The target was an RNase H type-1 domain-containing protein.

Target sequence: MGRRSPLARAPRPTAPGRHQVHFDSSVKAVDRAPIVVATDASVAAGKVGTGYLATTGETGLRAHLYPQYLTTPRVRVVVSELRAVYWGLRRVLAAHPGRPVEVRVDNLDALDLLHQWQKGGDRMPDGYETRLRSRGRKASLVKLQMYAEYTPGLTFVHEKAHVGNPLNEAADSLAKLGLRSLNGMVPATEIPRLVPLWAGGALAEYRRGRSRG

Starting minibinder sequence: EDEDEDEDEEDEEEEEDIIRYLVNSNIDLAKKVKGPNAKYDIELVLEVAKEAVESGDDMASPEEIEELSKQSGVSVSFLAKLFKDLKNMFYGDS

Computed backbone of the complex, before any changes:
Amino acid sequence: MGRRSPLARAPRPTAPGRHQVHFDSSVKAVDRAPIVVATDASVAAGKVGTGYLATTGETGLRAHLYPQYLTTPRVRVVVSELRAVYWGLRRVLAAHPGRPVEVRVDNLDALDLLHQWQKGGDRMPDGYETRLRSRGRKASLVKLQMYAEYTPGLTFVHEKAHVGNPLNEAADSLAKLGLRSLNGMVPATEIPRLVPLWAGGALAEYRRGRSRG
Amino acid sequence: EDEDEDEDEEDEEEEEDIIRYLVNSNIDLAKKVKGPNAKYDIELVLEVAKEAVESGDDMASPEEIEELSKQSGVSVSFLAKLFKDLKNMFYGDS
């Protein structure tokens, strides 16, 4: 049975060591249309953290090395923002076929790329390698480009940082939690506890704050 | 590059999400052609799609697509599109 239930899925173990942190989970949904996905990335000192939270309850974080000598800081931020979108959107689209989805992004360069992909464009962040990855698989941003081009009912909108939206604040916090865990400042065993705690709290606050978004 | 290597390690959960997205998108399109009450064996299509992705570039042959069509109720043309989309999503064009 290839079936998945976002709410029933056991958390996956994080990758060993301090080179990568990865955790996905699900929390209680807030019923609304369209589905809202908040995403964020945090770039620091050759490392990147990303986070996402959807109103349907899908949530997660990743953090990994991203050496500064490989790309410019602007490109690293744009790529990391787009990766956060890919990882959150992948889960939402799989679990909720046919439902309208709004992704909130606070990086205008990332937003420009997403919009041109929706129109069939193929421009990538400067210097992003689109060559096949291990096992002959496509790069994550190439997959995101395909989602953007082919998914009806998908919109990407600008969300300004620091305007008090609990979903975007949670995505930011999750990205930073990933970075802190990668840096050894948060034990890997805390991630399965903190992610659903913070995501669940943010969705509860979002429901109480109510303007449906 | 280091960032590219860090992202290249898809796990089984990521693969299943992508497969489910493509299968559901294919079935939704088939329902628009035949109507919303058309019945398909989606679980069978998912199982075969997972096997095809694990096989790599050797996606389902025309004979396998015809057999899946008979068993699932999904037309040969929609299944051929599905396996093309699976190849595109998971494997490169370069």

All structures and outcomes here were computed, and no affinity was measured.

Trial 1 changed binder glutamate 14 to arginine. Glu14, in the first helix, had rested against target Arg90 and formed a salt bridge with it. In the prediction, the mutation seemed highly unfavorable to binding. No reliable pose emerged, probably because reversing the charge turned attraction to Arg90 into repulsion. The starting design was kept.

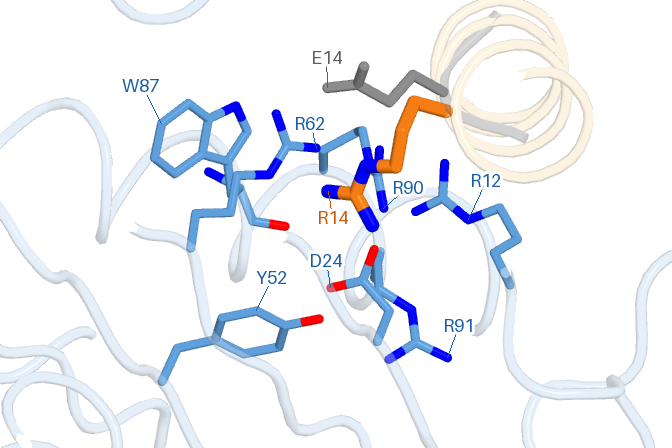
Glutamate 14 to arginine, overlaid on the earlier pose near target Arg12, Arg62 and Arg90, with the old side chain gray, the new one orange and target residues blue. Here and below, any dashes link polar atoms that lie close in one sampled model; the text counts only contacts that most of the models share.

Trial 2 changed binder arginine 20 to aspartate. Arg20, further along the same helix, had leaned on target Ala94. In silico, the mutation lowered affinity sharply, and it was dropped. The binder could not be placed with confidence. Aspartate may have been too short to supply the nonpolar contact that arginine's long stem can offer.

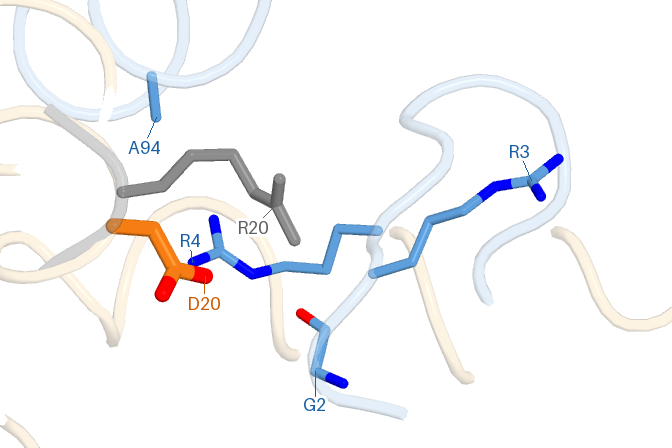
Arginine 20 to aspartate, overlaid on the earlier pose near target Arg3, Arg4 and Ala94.

Trial 3 combined binder glutamate 15 to glutamine with arginine 20 to methionine. Glu15, in the first helix, had formed salt bridges with target Arg135 and Arg137, while Arg20 had touched Ala94. Predicted affinity went down, and neither mutation was kept. The pose was uncertain. Neutral glutamine could not form salt bridges, a plausible cost, but its effect could not be separated from methionine's.

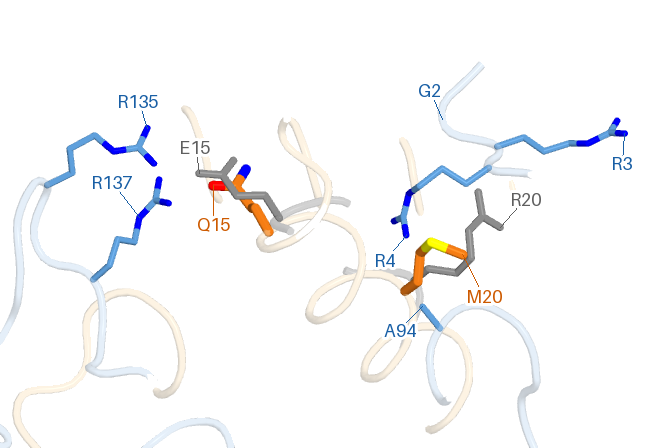
Glutamate 15 to glutamine and arginine 20 to methionine, overlaid on the earlier pose with target Ala94, Arg135 and Arg137.

Trial 4 changed binder glutamate 15 to tryptophan, again replacing the partner of target Arg135 and Arg137. The mutation seemed to diminish modelled affinity greatly and was set aside. There was no dependable pose. Although tryptophan can stack against arginine, its ring was apparently a poor substitute for a negative charge here.

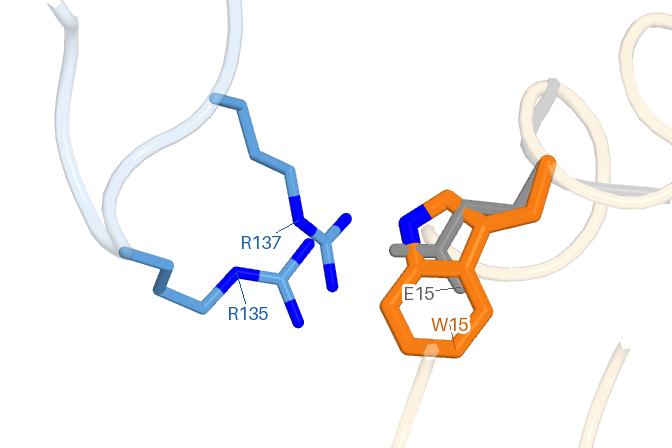
Glutamate 15 to tryptophan, overlaid on the earlier pose beside target Arg135 and Arg137.

Trial 5 paired binder glutamate 10 to isoleucine with aspartate 11 to serine, both in the acidic N-terminal loop. Glu10 had made salt bridges with target Arg137 and Lys143, and Asp11 with target Arg12. Relative to the best design so far, the pair greatly weakened the predicted association and was discarded. No convincing complex formed. Removing acids from beside a basic surface was the likely cause, though each mutation's share was unknown.

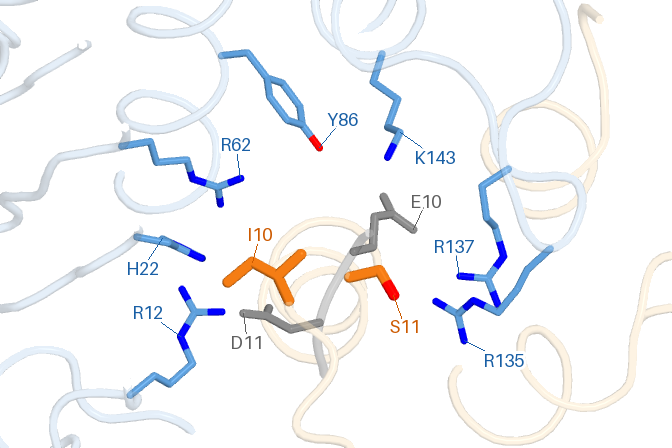
Glutamate 10 to isoleucine and aspartate 11 to serine, overlaid on the earlier pose near target Arg12, Arg137 and Lys143.

Trial 6 combined binder glutamate 10 to aspartate with asparagine 88 to threonine. Glu10 had paired with target Arg137 and Lys143, and Asn88, in the fourth helix, had made a hydrogen bond involving backbone atoms with target Lys138. The combination appeared unfavorable to binding in the model and was not kept. The placement was again unreliable. Aspartate's shorter reach or threonine's branching, which suits helices poorly, could have been responsible.

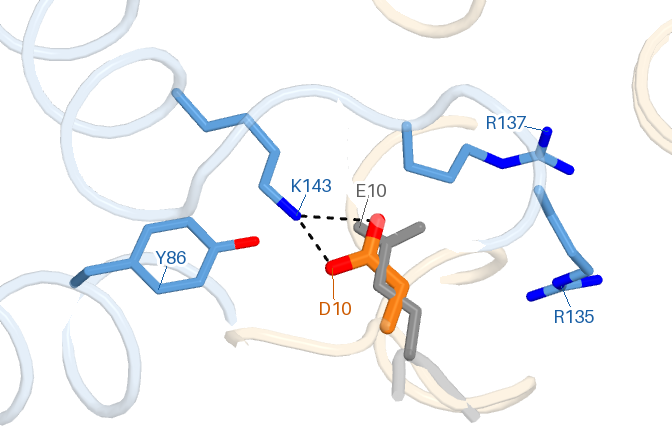
Glutamate 10 to aspartate, with target Tyr86, Arg135, Arg137 and Lys143.

Trial 7 changed binder aspartate 4 to phenylalanine and methionine 89 to phenylalanine. Asp4, in the N-terminal loop, had no lasting target contact, while Met89, in the fourth helix, had lain against target Lys143, Met146 and Tyr147. In silico, the pair raised affinity, and both mutations were carried forward. Phe4 met target Glu129, Arg131 and Arg133, and Phe89 settled against Met146, Tyr147 and Tyr150. An aromatic ring plausibly suited that largely nonpolar helical patch, but neither mutation could be credited alone.

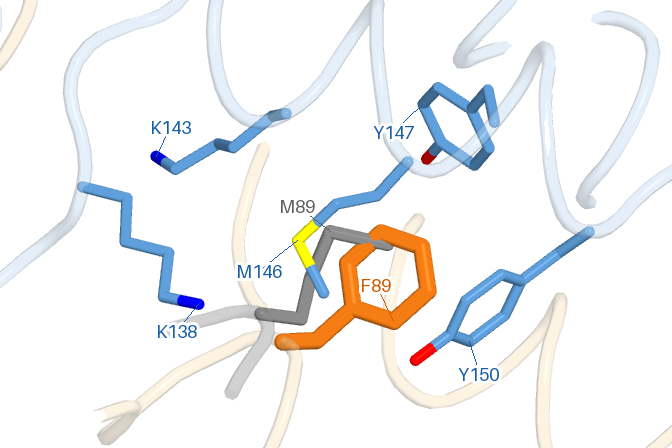
Methionine 89 to phenylalanine, with target Lys138, Lys143, Met146, Tyr147 and Tyr150.

Trial 8 changed binder phenylalanine 90 to leucine. Phe90, in the fourth helix, had pressed against target Arg137. Predicted affinity went up, and this became the best design so far. Leu90 made a backbone-to-backbone hydrogen bond with target Lys138. Elsewhere, binder Asp11 and Glu14 gained salt bridges with target Arg90 and binder Glu15 packed against Arg137, while Glu14 lost its packing against target Tyr86. The smaller side chain may have let the binder settle more favorably along the target loop.

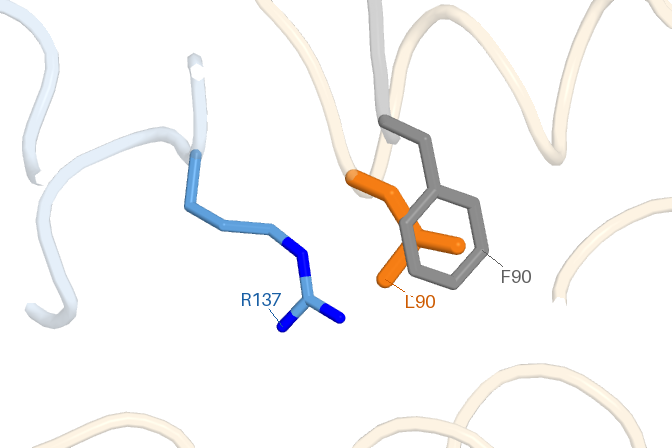
Phenylalanine 90 to leucine, beside target Arg137.

Trial 9 changed binder arginine 20 to isoleucine, at the contact with target Ala94. The mutation seemed to diminish computed affinity severely, so Arg20 stayed. The binder adopted a different pose, in which Ile20 only grazed target Glu129, Leu132 and Arg133. Aspartate, methionine and isoleucine had all appeared in poorer designs, suggesting that arginine's length or charge mattered, though the Ala94 contact alone did not explain why.

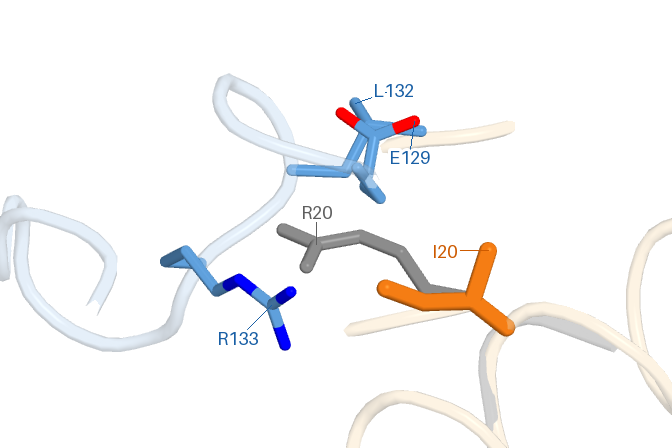
Arginine 20 to isoleucine, with the old binder overlaid on the new pose near target Glu129, Leu132 and Arg133.

Trial 10 changed binder asparagine 24 to histidine. Asn24, in the first helix, had sat against target Pro97. Relative to the best design so far, the mutation strengthened the predicted association, and it was adopted. His24 touched the same proline, so no new partner explained the gain. Its flat ring may have covered the proline ring better than the small amide had.

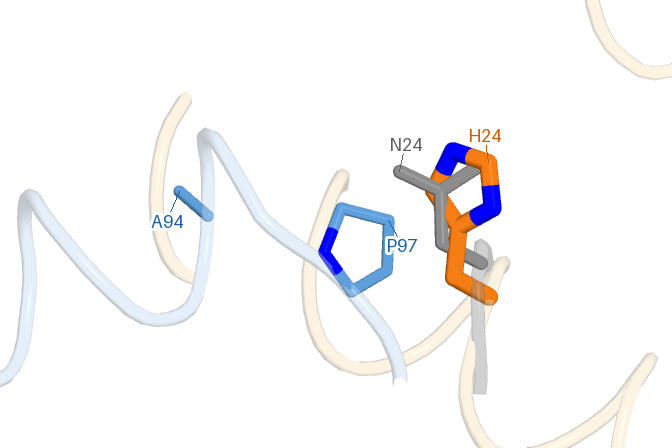
Asparagine 24 to histidine, with target Ala94 and Pro97.

Trial 11 changed binder histidine 24 to glycine, removing the ring that had rested on target Pro97. The mutation looked strongly unfavorable to binding in the model, and His24 was retained. Gly24 scarcely reached Pro97, and the pose shifted, bringing binder Phe4 against target Tyr66 and Pro67 and binder Glu14 against target Lys143. These contacts apparently did not make up for the lost packing, and glycine may also have loosened the helix.

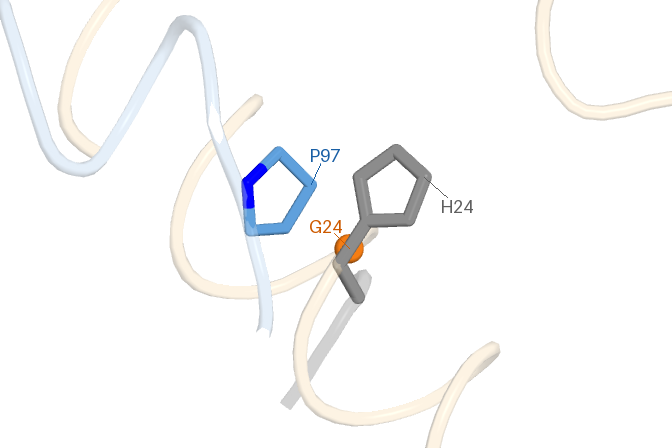
Histidine 24 to glycine, beside target Pro97.

Trial 12 combined binder glutamate 3 to methionine with leucine 90 to isoleucine. Glu3, in the N-terminal loop, had no persistent target contact, while the backbone of Leu90 had bonded to that of target Lys138. In silico, the pair lowered affinity and was dropped. Met3 found no steady partner, and Ile90 kept the hydrogen bond while adding contact with target Arg137. The contacts did not explain the decline, which might have reflected the lost negative charge or isoleucine's branching within a helix.

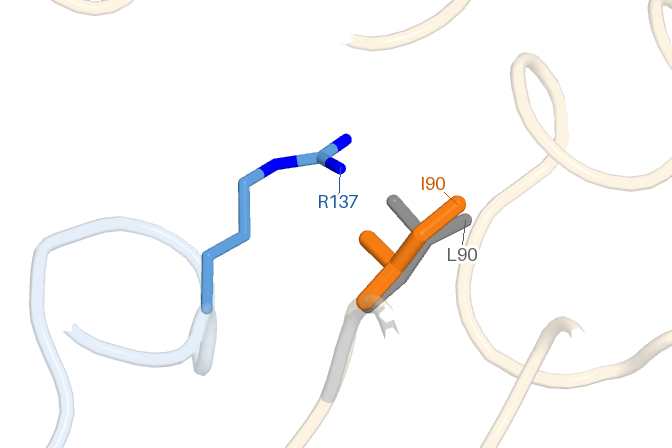
Leucine 90 to isoleucine, beside target Arg137.

Trial 13 changed binder leucine 29 to alanine. Leu29, in the first helix, had made no consistent contact with the target. Predicted affinity fell steeply, so the leucine stayed. Ala29 made no such contact either, yet the pose moved. Leu29 may have supported the binder's own fold, holding the interface residues in position.

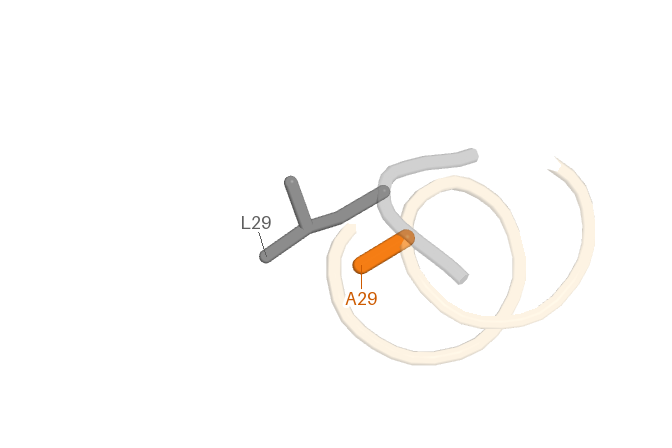
Leucine 29 to alanine, with the old binder overlaid on the new pose and no target residue close enough to draw.

Trial 14 changed binder glutamate 15 to asparagine. In the best design so far, Glu15 had lain along target Arg137 and formed a salt bridge with it. The mutation seemed to diminish modelled affinity and was not adopted. Asn15 made a hydrogen bond to Arg137 instead, and binder Tyr91 lost its own hydrogen bond to that residue. Binder Glu14 gained a salt bridge with Arg137, while binder Glu7 and Asp8 picked up contacts with target Arg83 and Arg133, respectively. As with glutamine and tryptophan, the missing charge at position 15 was a likely cost.

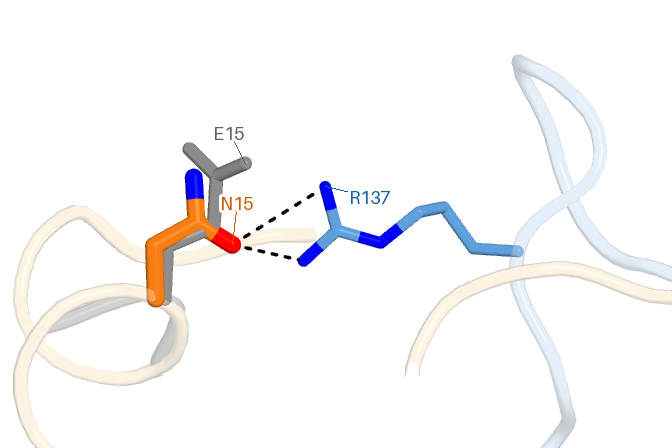
Glutamate 15 to asparagine, beside target Arg137.

Trial 15 changed binder phenylalanine 89 to proline. In the best design so far, Phe89 had nestled against target Lys143, Met146 and Tyr147. The mutation greatly weakened the predicted association and was discarded. No trustworthy pose was found. Proline removed the aromatic surface and, lacking a backbone NH, probably distorted the fourth helix beside the hydrogen bonds to target Lys138.

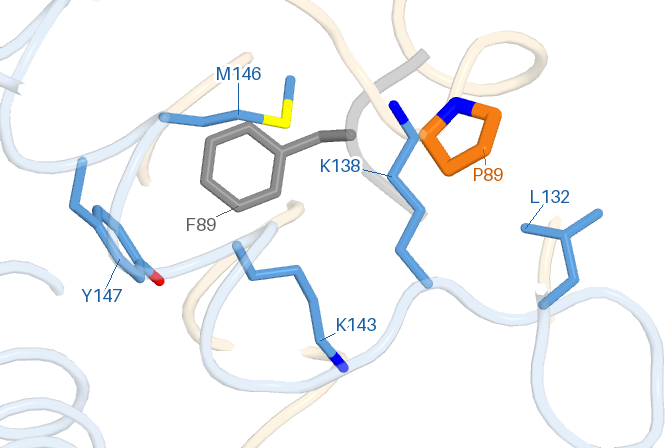
Phenylalanine 89 to proline, overlaid on the earlier pose with target Lys138, Lys143, Met146 and Tyr147.

The best design overall came from trial 10 and carried aspartate 4 to phenylalanine, asparagine 24 to histidine, methionine 89 to phenylalanine and phenylalanine 90 to leucine. Its interface was modelled confidently, and it was predicted to bind far better than the starting design.

Final sequence: EDEFEDEDEEDEEEEEDIIRYLVHSNIDLAKKVKGPNAKYDIELVLEVAKEAVESGDDMASPEEIEELSKQSGVSVSFLAKLFKDLKNFLYGDS

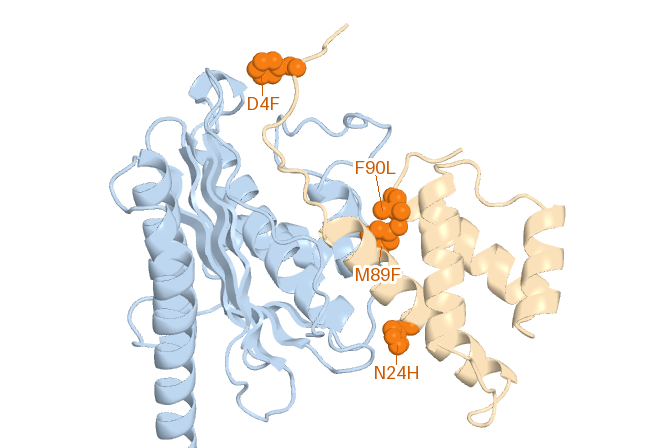
The final complex, with the target pale blue, the binder pale orange and side chains that differ from the start shown as orange spheres.

The predictions favored an acidic binder face against this arginine-rich target. Binder Asp11, Glu14 and Asp17 gathered around target Arg90, Glu15 paired with Arg137, and Asp6 reached Arg83 and Arg133. Further along the first helix, the favored arrangement placed arginine at position 20 against target Ala94 and histidine at 24 against Pro97, with the unvaried Tyr21 on Leu93 and Tyr147.

Near the C terminus, the predictions favored phenylalanine at binder position 89 against target Lys143, Met146 and Tyr147, and leucine at 90, within a stretch hydrogen-bonded to the target's Gly136 to Lys138 loop. Phe89 arrived together with Phe4, which had no steady contact in the final model, so their separate value remained unresolved. The predictions argued against removing or reversing interface acids, replacing Arg20, shrinking Leu29, and putting glycine at 24 or proline at 89.